The target is a PilT/VapC superfamily protein from Archaea.

Target sequence: MVVVGMDTNALMMPVECDIRVFDELDRLFGRDLADTVVPSAVLDELDDLAGGHGEAATAASVGTDLAERCRVVETNVSYADDAIVELATDGEFDYVVTNDAPLRDRLLSHGVHVVSRQGETNLGIQSP

Starting minibinder sequence: MTRREARDERAREPLRGLFREFERARAAGSPEAAELKELIRIVARVYGFQDEPEVQEILRRAA

Computed backbone of the complex, before any changes:
């Protein structure tokens, strides 16, 4: 069992990138071996984006539903990327899923493994 | 209504919204109709509804 932190774009990725994120996590880590965790700041950001328009709002609305498959953890940090980095550096995550290059670079610099888009429909692991 | 059926109905709400936008765009002759059709395909796959008759009917229509 590995603990996998989910950034906002990880949950929007199924719609925005046509990537089956949970199937890819099963491929990378084994069926049902990824314990997916969503910080409450990420849910708050998804709610904000779902109130907007277009594909991003649809992606965020779907992402909020997909978060029901995940374990939610409460955070006192307002910004989603800061919450992810804080939890990861506290050792709460074995991996983090994100396609945001600045967040990836912050995570790698703290010794945290990152799962991100690799090619058209797949995810790959990038190690520190 | 069971808890599973209630959850499944909530999951269909994003699709129903997209169905309405697609029909509106198609009736108006808007080029957005094709983009909305592709979005419907993707979202239906996310929820596992891709084989449902109402989804297949929409996907068969010319955009």
């Amino acid at each position: 069992m590995v603990v996998v932190g989910m950034d906002t774009n990880a949950l929007m990725m199924p719609v925005e990138c046509d990537i089956r994120v949970f199937d890819e996590l099963d491929r990378l880590f084994g069926r049902d071996l990824a314990d997916t965790v969503v910080p409450s700041a990420v849910l708050d950001e998804l709610d904000d984006l779902a109130g907007g328009h277009g594909e991003a709002a649809t992606a965020a609305s779907v992402g909020t539903d997909l978060a029901e498959r995940c374990r939610v953890v409460e955070t006192n940090v307002s910004y989603a990327d800061d919450a992810i980095v804080e939890l990861a550096t506290d050792g709460e995550f074995d991996y983090v899923v994100t396609n945001d290059a600045p967040l990836r670079d912050r995570l790698l610099s703290h010794g945290v493994h990152v799962v991100s888009r690799q090619g058209e429909t797949n995810l790959g692991i990038q190690s520190p | 209504m069971t808890r599973r059926e209630a959850r499944d109905e909530r999951a269909r709400e994003p699709l129903r919204g997209l169905f309405r936008e697609f029909e509106r765009a198609r009736a108006a002759g808007s080029p957005e109709a094709a983009e909305l059709k592709e979005l419907i395909r993707i979202v239906a796959r996310v929820y596992g509804f891709q084989d449902e008759p109402e989804v297949q009917e929409i996907l068969r229509r010319a955009a």

All structures here are computed, so every effect on binding is a prediction rather than a measurement.

## Round 1: positions 43 and 46

The binder's second helix takes leucine in place of Val43 and isoleucine in place of Val46. Both valines rest against target Val62, and Val46 also meets target Leu66. Predicted binding is weaker, so the starting sequence remains the working design. No reliable bound arrangement emerges; the added bulk may crowd this hydrophobic patch.

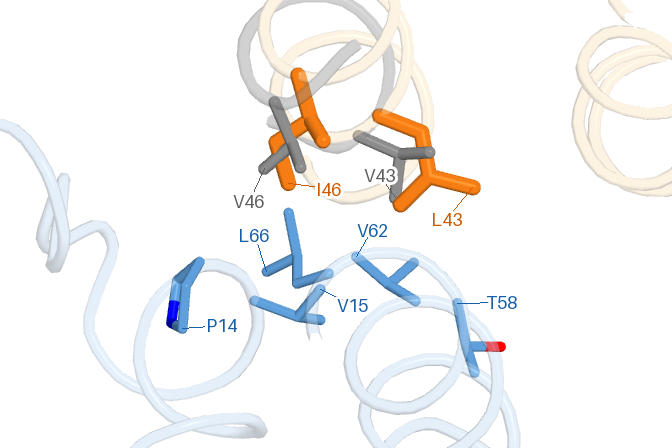
Leucine in place of Val43 and isoleucine in place of Val46 (old gray, new orange) appear with target Val62 and Leu66 (blue). These views use one predicted model apiece and draw its polar contacts as dashes; some don't hold up in repeat predictions, and the text doesn't count them.

## Round 2: positions 10 and 42

Tyrosine goes in place of both Arg10, which grazes target Glu68 from helix 1, and Ile42, which lies against target Val15 and Asp18 from helix 2. The pair is expected to hurt greatly and is dropped. The binder's placement becomes uncertain, perhaps because a ring is too broad for position 42.

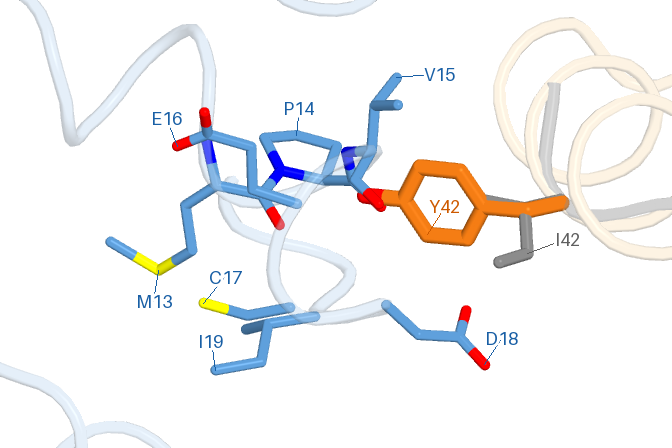
Tyrosine in place of Ile42 is overlaid on the earlier pose, near target Val15 and Asp18.

## Round 3: positions 42 and 46

Arginine in place of Ile42 accompanies isoleucine in place of Val46. The first site touches target Val15 and Asp18, the second target Val62 and Leu66. Predicted binding is improved, and both substitutions enter the working design.

Arg42 stays against target Asp18 and hydrogen-bonds to the backbone of target Val15 and Glu16, while Ile46 covers target Pro14, Val15 and Val62. Either could supply the gain. Since Ile46 is tolerated here, Leu43 becomes the likelier problem in round 1.

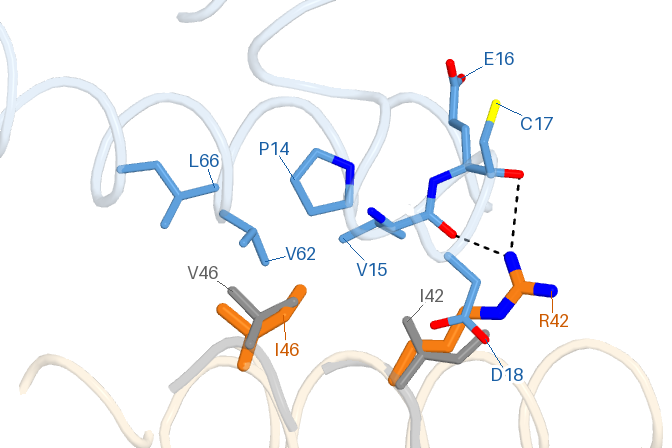
Arginine in place of Ile42 and isoleucine in place of Val46 appear with target Val15, Glu16 and Val62.

## Round 4: positions 46 and 47

Helix 2 takes tyrosine in place of Ile46 and leucine in place of Tyr47. Ile46 contacts target Pro14, Val15 and Val62; Tyr47 leans on target Val62 and hydrogen-bonds to target Asp65. The variant comes out far behind in the prediction, with no dependable pose. Crowding at 46 and removal of the hydroxyl at 47 are both plausible causes.

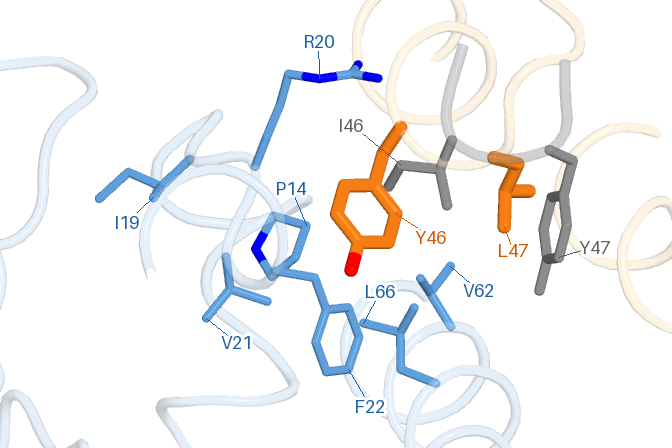
Tyrosine in place of Ile46 and leucine in place of Tyr47 appear with target Pro14, Val62 and Leu66.

## Round 5: position 6

Glutamate goes in place of Ala6, a helix 1 residue without lasting target contact. Predicted binding is unchanged, and alanine stays. The glutamate also finds no partner, which probably explains the indifference.

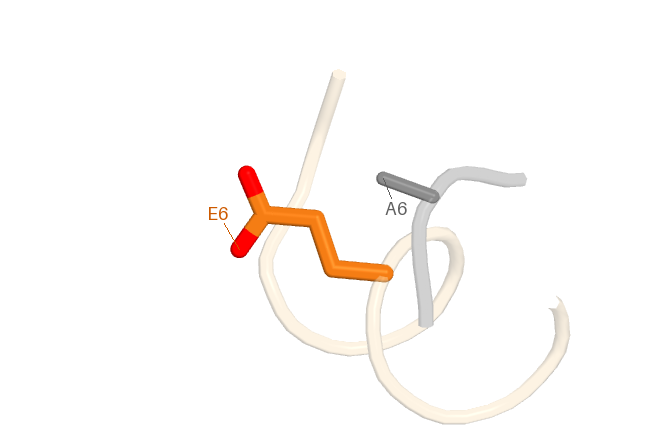
Glutamate in place of Ala6 is shown with no target residue nearby.

## Round 6: positions 41 and 42

This round puts glutamate in place of Arg41, which forms a salt bridge with target Asp18, and serine in place of Arg42, which bonds to the target backbone at Val15 and Glu16. The combination is predicted to be strongly deleterious and is discarded. The complex is poorly defined. Glutamate may repel the aspartate, and serine is probably too short to reach the backbone.

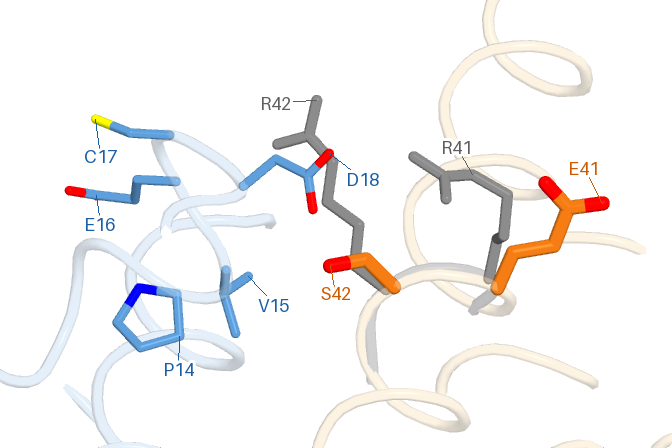
Glutamate in place of Arg41 and serine in place of Arg42 appear with target Val15, Glu16 and Asp18.

## Round 7: position 39

Helix 2 receives glutamate in place of Leu39, which now sits against target Glu55. Predicted binding is much weaker, so leucine stays. No trustworthy pose results, but trading a nonpolar contact for two neighboring negative charges is a likely cause.

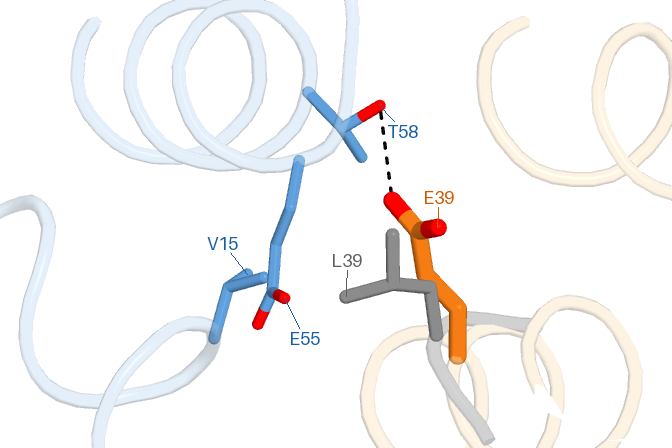
Glutamate in place of Leu39 appears with target Val15, Glu55 and Thr58.

## Round 8: position 45

Lysine goes in place of Arg45, a helix 2 residue that pairs with target Asp18 but lies near the like charge of target Arg20. The substitution is predicted to be neutral and is not kept. Lysine retains the salt bridge and touches target Arg20, apparently filling the same role.

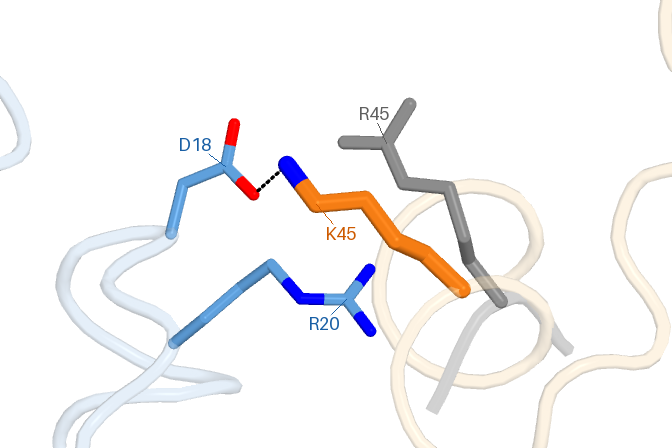
Lysine in place of Arg45 appears with target Asp18 and Arg20.

## Round 9: position 14

Helix 1 takes leucine in place of the binder's Pro14, which only brushes target Ser61 and Asp65. This is expected to help greatly, and Leu14 joins the working design. It settles against target Thr58, while binder Arg7 gains contact with target Asp65 and Val43 eases off target Val62. Leucine's reach may extend the interface, and removing proline may also steady the helix.

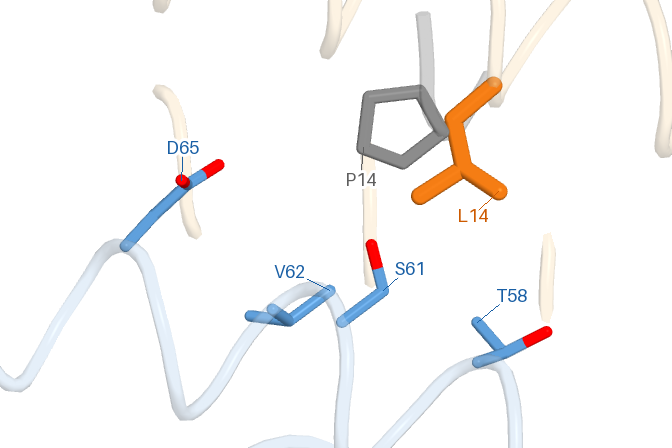
Leucine in place of binder Pro14 appears with target Thr58, Ser61, Val62 and Asp65.

## Round 10: position 43

Tyrosine goes in place of Val43, now only lightly touching target Thr58 and Val62. Predicted binding is sharply reduced, and valine stays. As with leucine here, the binder has no convincing placement, suggesting little spare room despite the light contact.

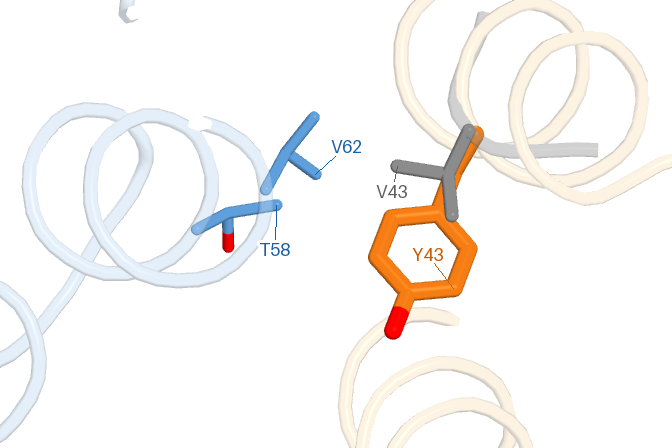
Tyrosine in place of Val43 appears with target Thr58 and Val62.

## Round 11: position 45

The substitution is glutamine in place of Arg45, which bridges to target Asp18 and presses on target Arg20. The two designs come out level in the prediction, and arginine remains. Glutamine scarcely reaches either residue, so lost attraction may be offset by relieved repulsion.

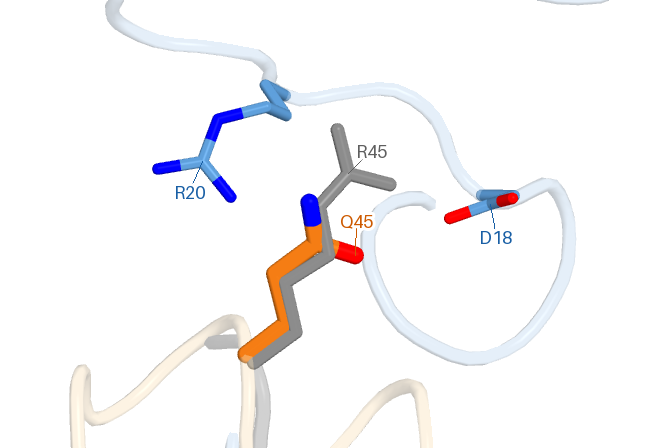
Glutamine in place of Arg45 appears with target Asp18 and Arg20.

## Round 12: position 14

Valine goes in place of Leu14, which rests on target Thr58. Predicted binding is far weaker, so leucine is retained. Valine merely skims target Ser61. Binder Val43 regains target Val62, but Arg41 loses its bridge to target Asp18 and Arg42 its bond to the target Glu16 backbone. The shorter, beta-branched side chain may shift how the whole binder sits.

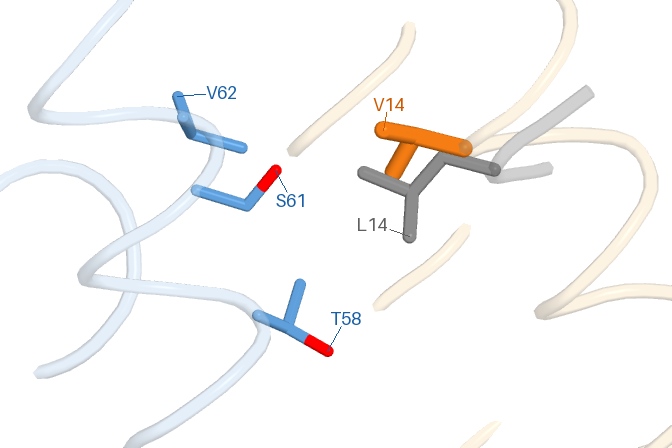
Valine in place of Leu14 appears with target Thr58, Ser61 and Val62.

## Round 13: position 58

The binder's third helix takes valine in place of Ile58, which has no persistent target contact. The variant comes out ahead in the prediction and becomes the working design. Val58 also stays clear of the target. Elsewhere, Arg10 gains a salt bridge with target Glu68, Val43 returns to target Val62, and Ile46 leaves target Val15. The effect seems indirect, possibly through packing between the binder's helices.

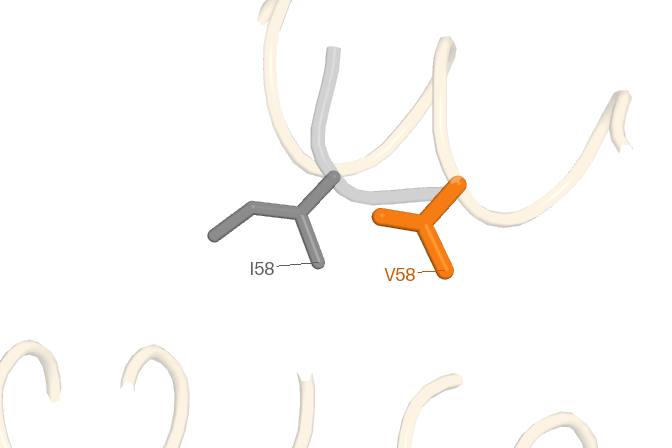
Valine in place of Ile58 is shown with no target residue nearby.

## Round 14: position 42

Isoleucine returns in place of Arg42, which touches target Asp18 and bonds to the backbone of target Val15 and Glu16. Predicted binding is about the same, and arginine stays. Isoleucine keeps only the aspartate contact, so the hydrogen bonds appear dispensable in this background.

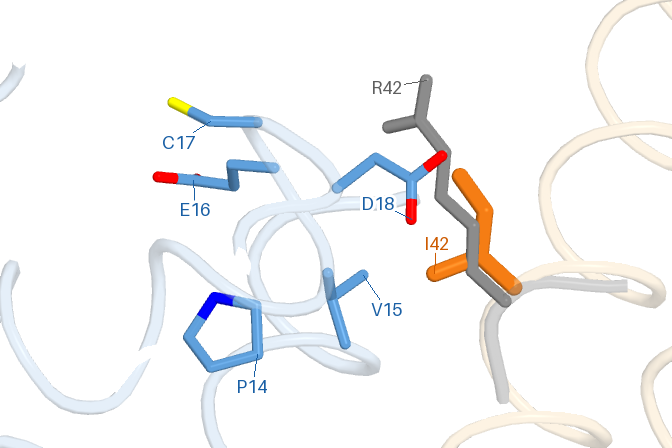
Isoleucine in place of Arg42 appears with target Val15, Glu16 and Asp18.

## Round 15: positions 18 and 45

Lysine in place of Leu18 comes with threonine in place of Arg45. Leu18 grazes target Thr58 from helix 1, while Arg45 now lies against target Arg20 without its earlier salt bridge. Together they are predicted to be neutral, and neither is kept. Lys18 hydrogen-bonds to target Thr58, Thr45 hardly meets target Arg20, and Arg10 loses its bridge to target Glu68. Gains and losses may cancel.

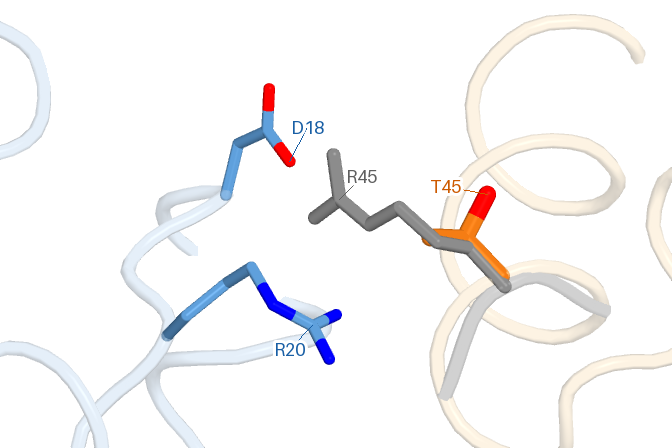
Threonine in place of Arg45 appears with target Asp18 and Arg20.

## Round 16: position 45

Glutamine in place of Arg45, still adjacent to target Arg20, is tried again with Val58 present. Predicted binding is unchanged, as is the working design. Glutamine makes only faint contact with target Arg20, and Ile46 recovers target Val15. Position 45 seems to contribute little overall.

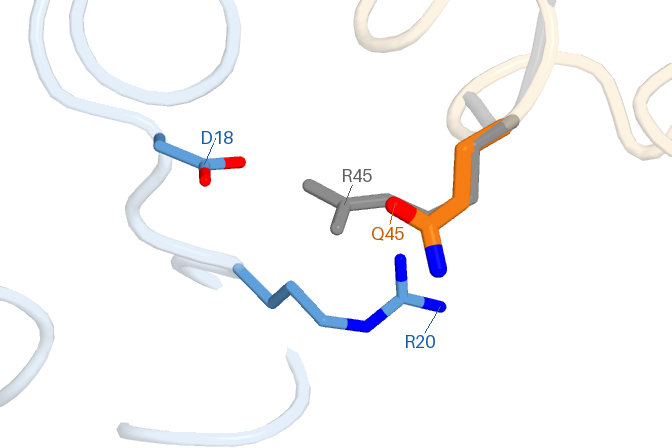
Glutamine in place of Arg45 is drawn beside target Asp18 and Arg20.

## Round 17: positions 14 and 47

Phenylalanine goes in place of both Leu14, which contacts target Thr58, and Tyr47, which meets target Val62 and hydrogen-bonds to target Asp65. The pair is expected to hurt severely and is set aside. The modeled complex is unreliable. A ring may not fit at 14, or the missing hydroxyl at 47 may matter.

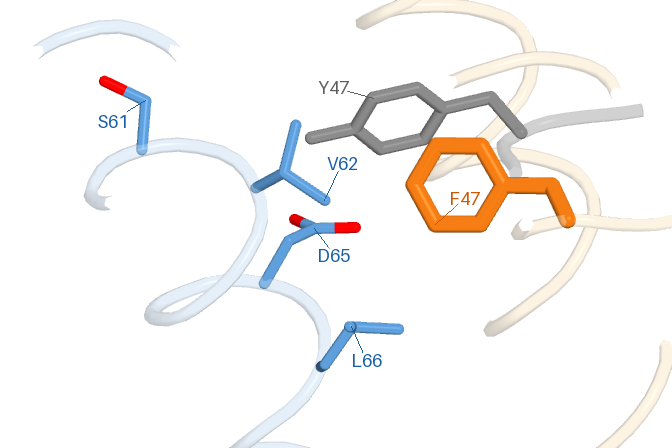
Phenylalanine in place of Tyr47 appears with target Val62 and Asp65.

## Round 18: positions 41 and 46

Lysine goes in place of Arg41, the partner of target Asp18, and phenylalanine in place of Ile46, now touching target Pro14, Val62 and Leu66. Predicted binding is greatly reduced, and neither is kept. Phe46 meets the same three residues, but Lys41 makes no salt bridge. Binder Arg7 and Val43 lose target Asp65 and Val62, respectively, although Glu38 escapes the like charge of target Asp18. The lost bridge or wedging by the ring could be responsible.

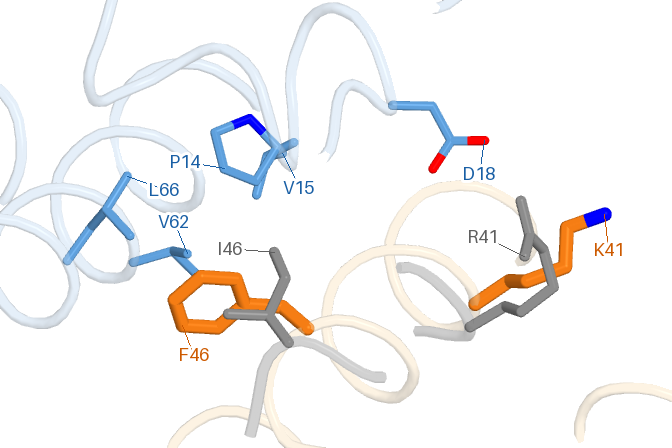
Lysine in place of Arg41 and phenylalanine in place of Ile46 appear with target Pro14, Asp18, Val62 and Leu66.

## Round 19: positions 4 and 18

Helix 1 takes glutamate in place of Arg4, which has no regular target partner, and proline in place of Leu18, which brushes target Thr58. Predicted binding is stronger, and both are carried forward. Neither adds a contact itself. Val43 gains target Val15, while Arg7, Arg10 and Leu14 lose their respective interactions with target Asp65, Glu68 and Thr58. These contacts do not explain the improvement.

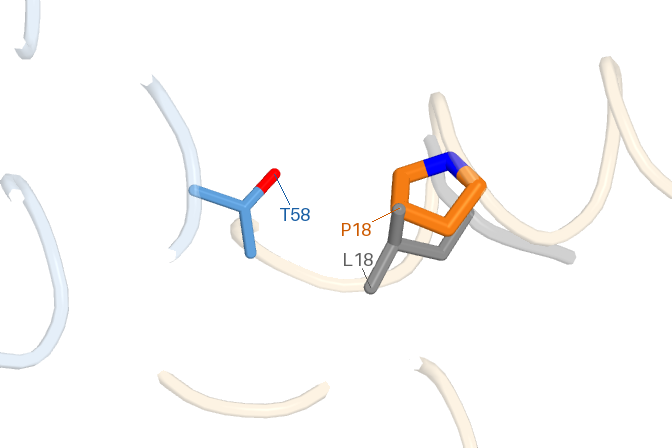
Proline in place of Leu18 appears with target Thr58.

## What this target wants

The best design carries Glu4, Leu14, Pro18, Arg42, Ile46 and Val58. It comes out far ahead of the start in the prediction, with a confidently modeled interface.

Final sequence: MTREEARDERARELLRGPFREFERARAAGSPEAAELKELIRRVARIYGFQDEPEVQEVLRRAA

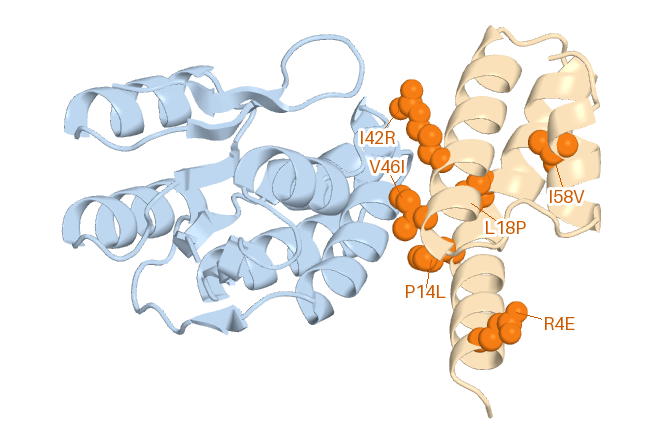
The final complex shows the target in pale blue, the binder in pale orange and the substituted side chains as orange spheres.

The predictions favor an interface carried by helix 2. Compact aliphatic residues, Val43 and Ile46, cover target Pro14, Val15 and Val62, while Tyr47 adds ring packing and a hydrogen bond to target Asp65. Arg41 pairs with target Asp18, and nonpolar Leu39 lies against target Glu55. Positions 41, 46 and 47 change only alongside others, so their individual needs are inferred. Position 42 accepts arginine or isoleucine, and 45 tolerates several polar side chains.

In helix 1, Arg10 ends up paired with target Asp65, and leucine is strongly favored over proline or valine at 14, although its packing against target Thr58 does not persist. Positions away from the interface, such as the binder's 58, can also matter. The predictions argue against glutamate at 39 and bulk at 43 and, less certainly, against aromatic rings at 14, 42 or 46 and replacing Arg41 or Tyr47.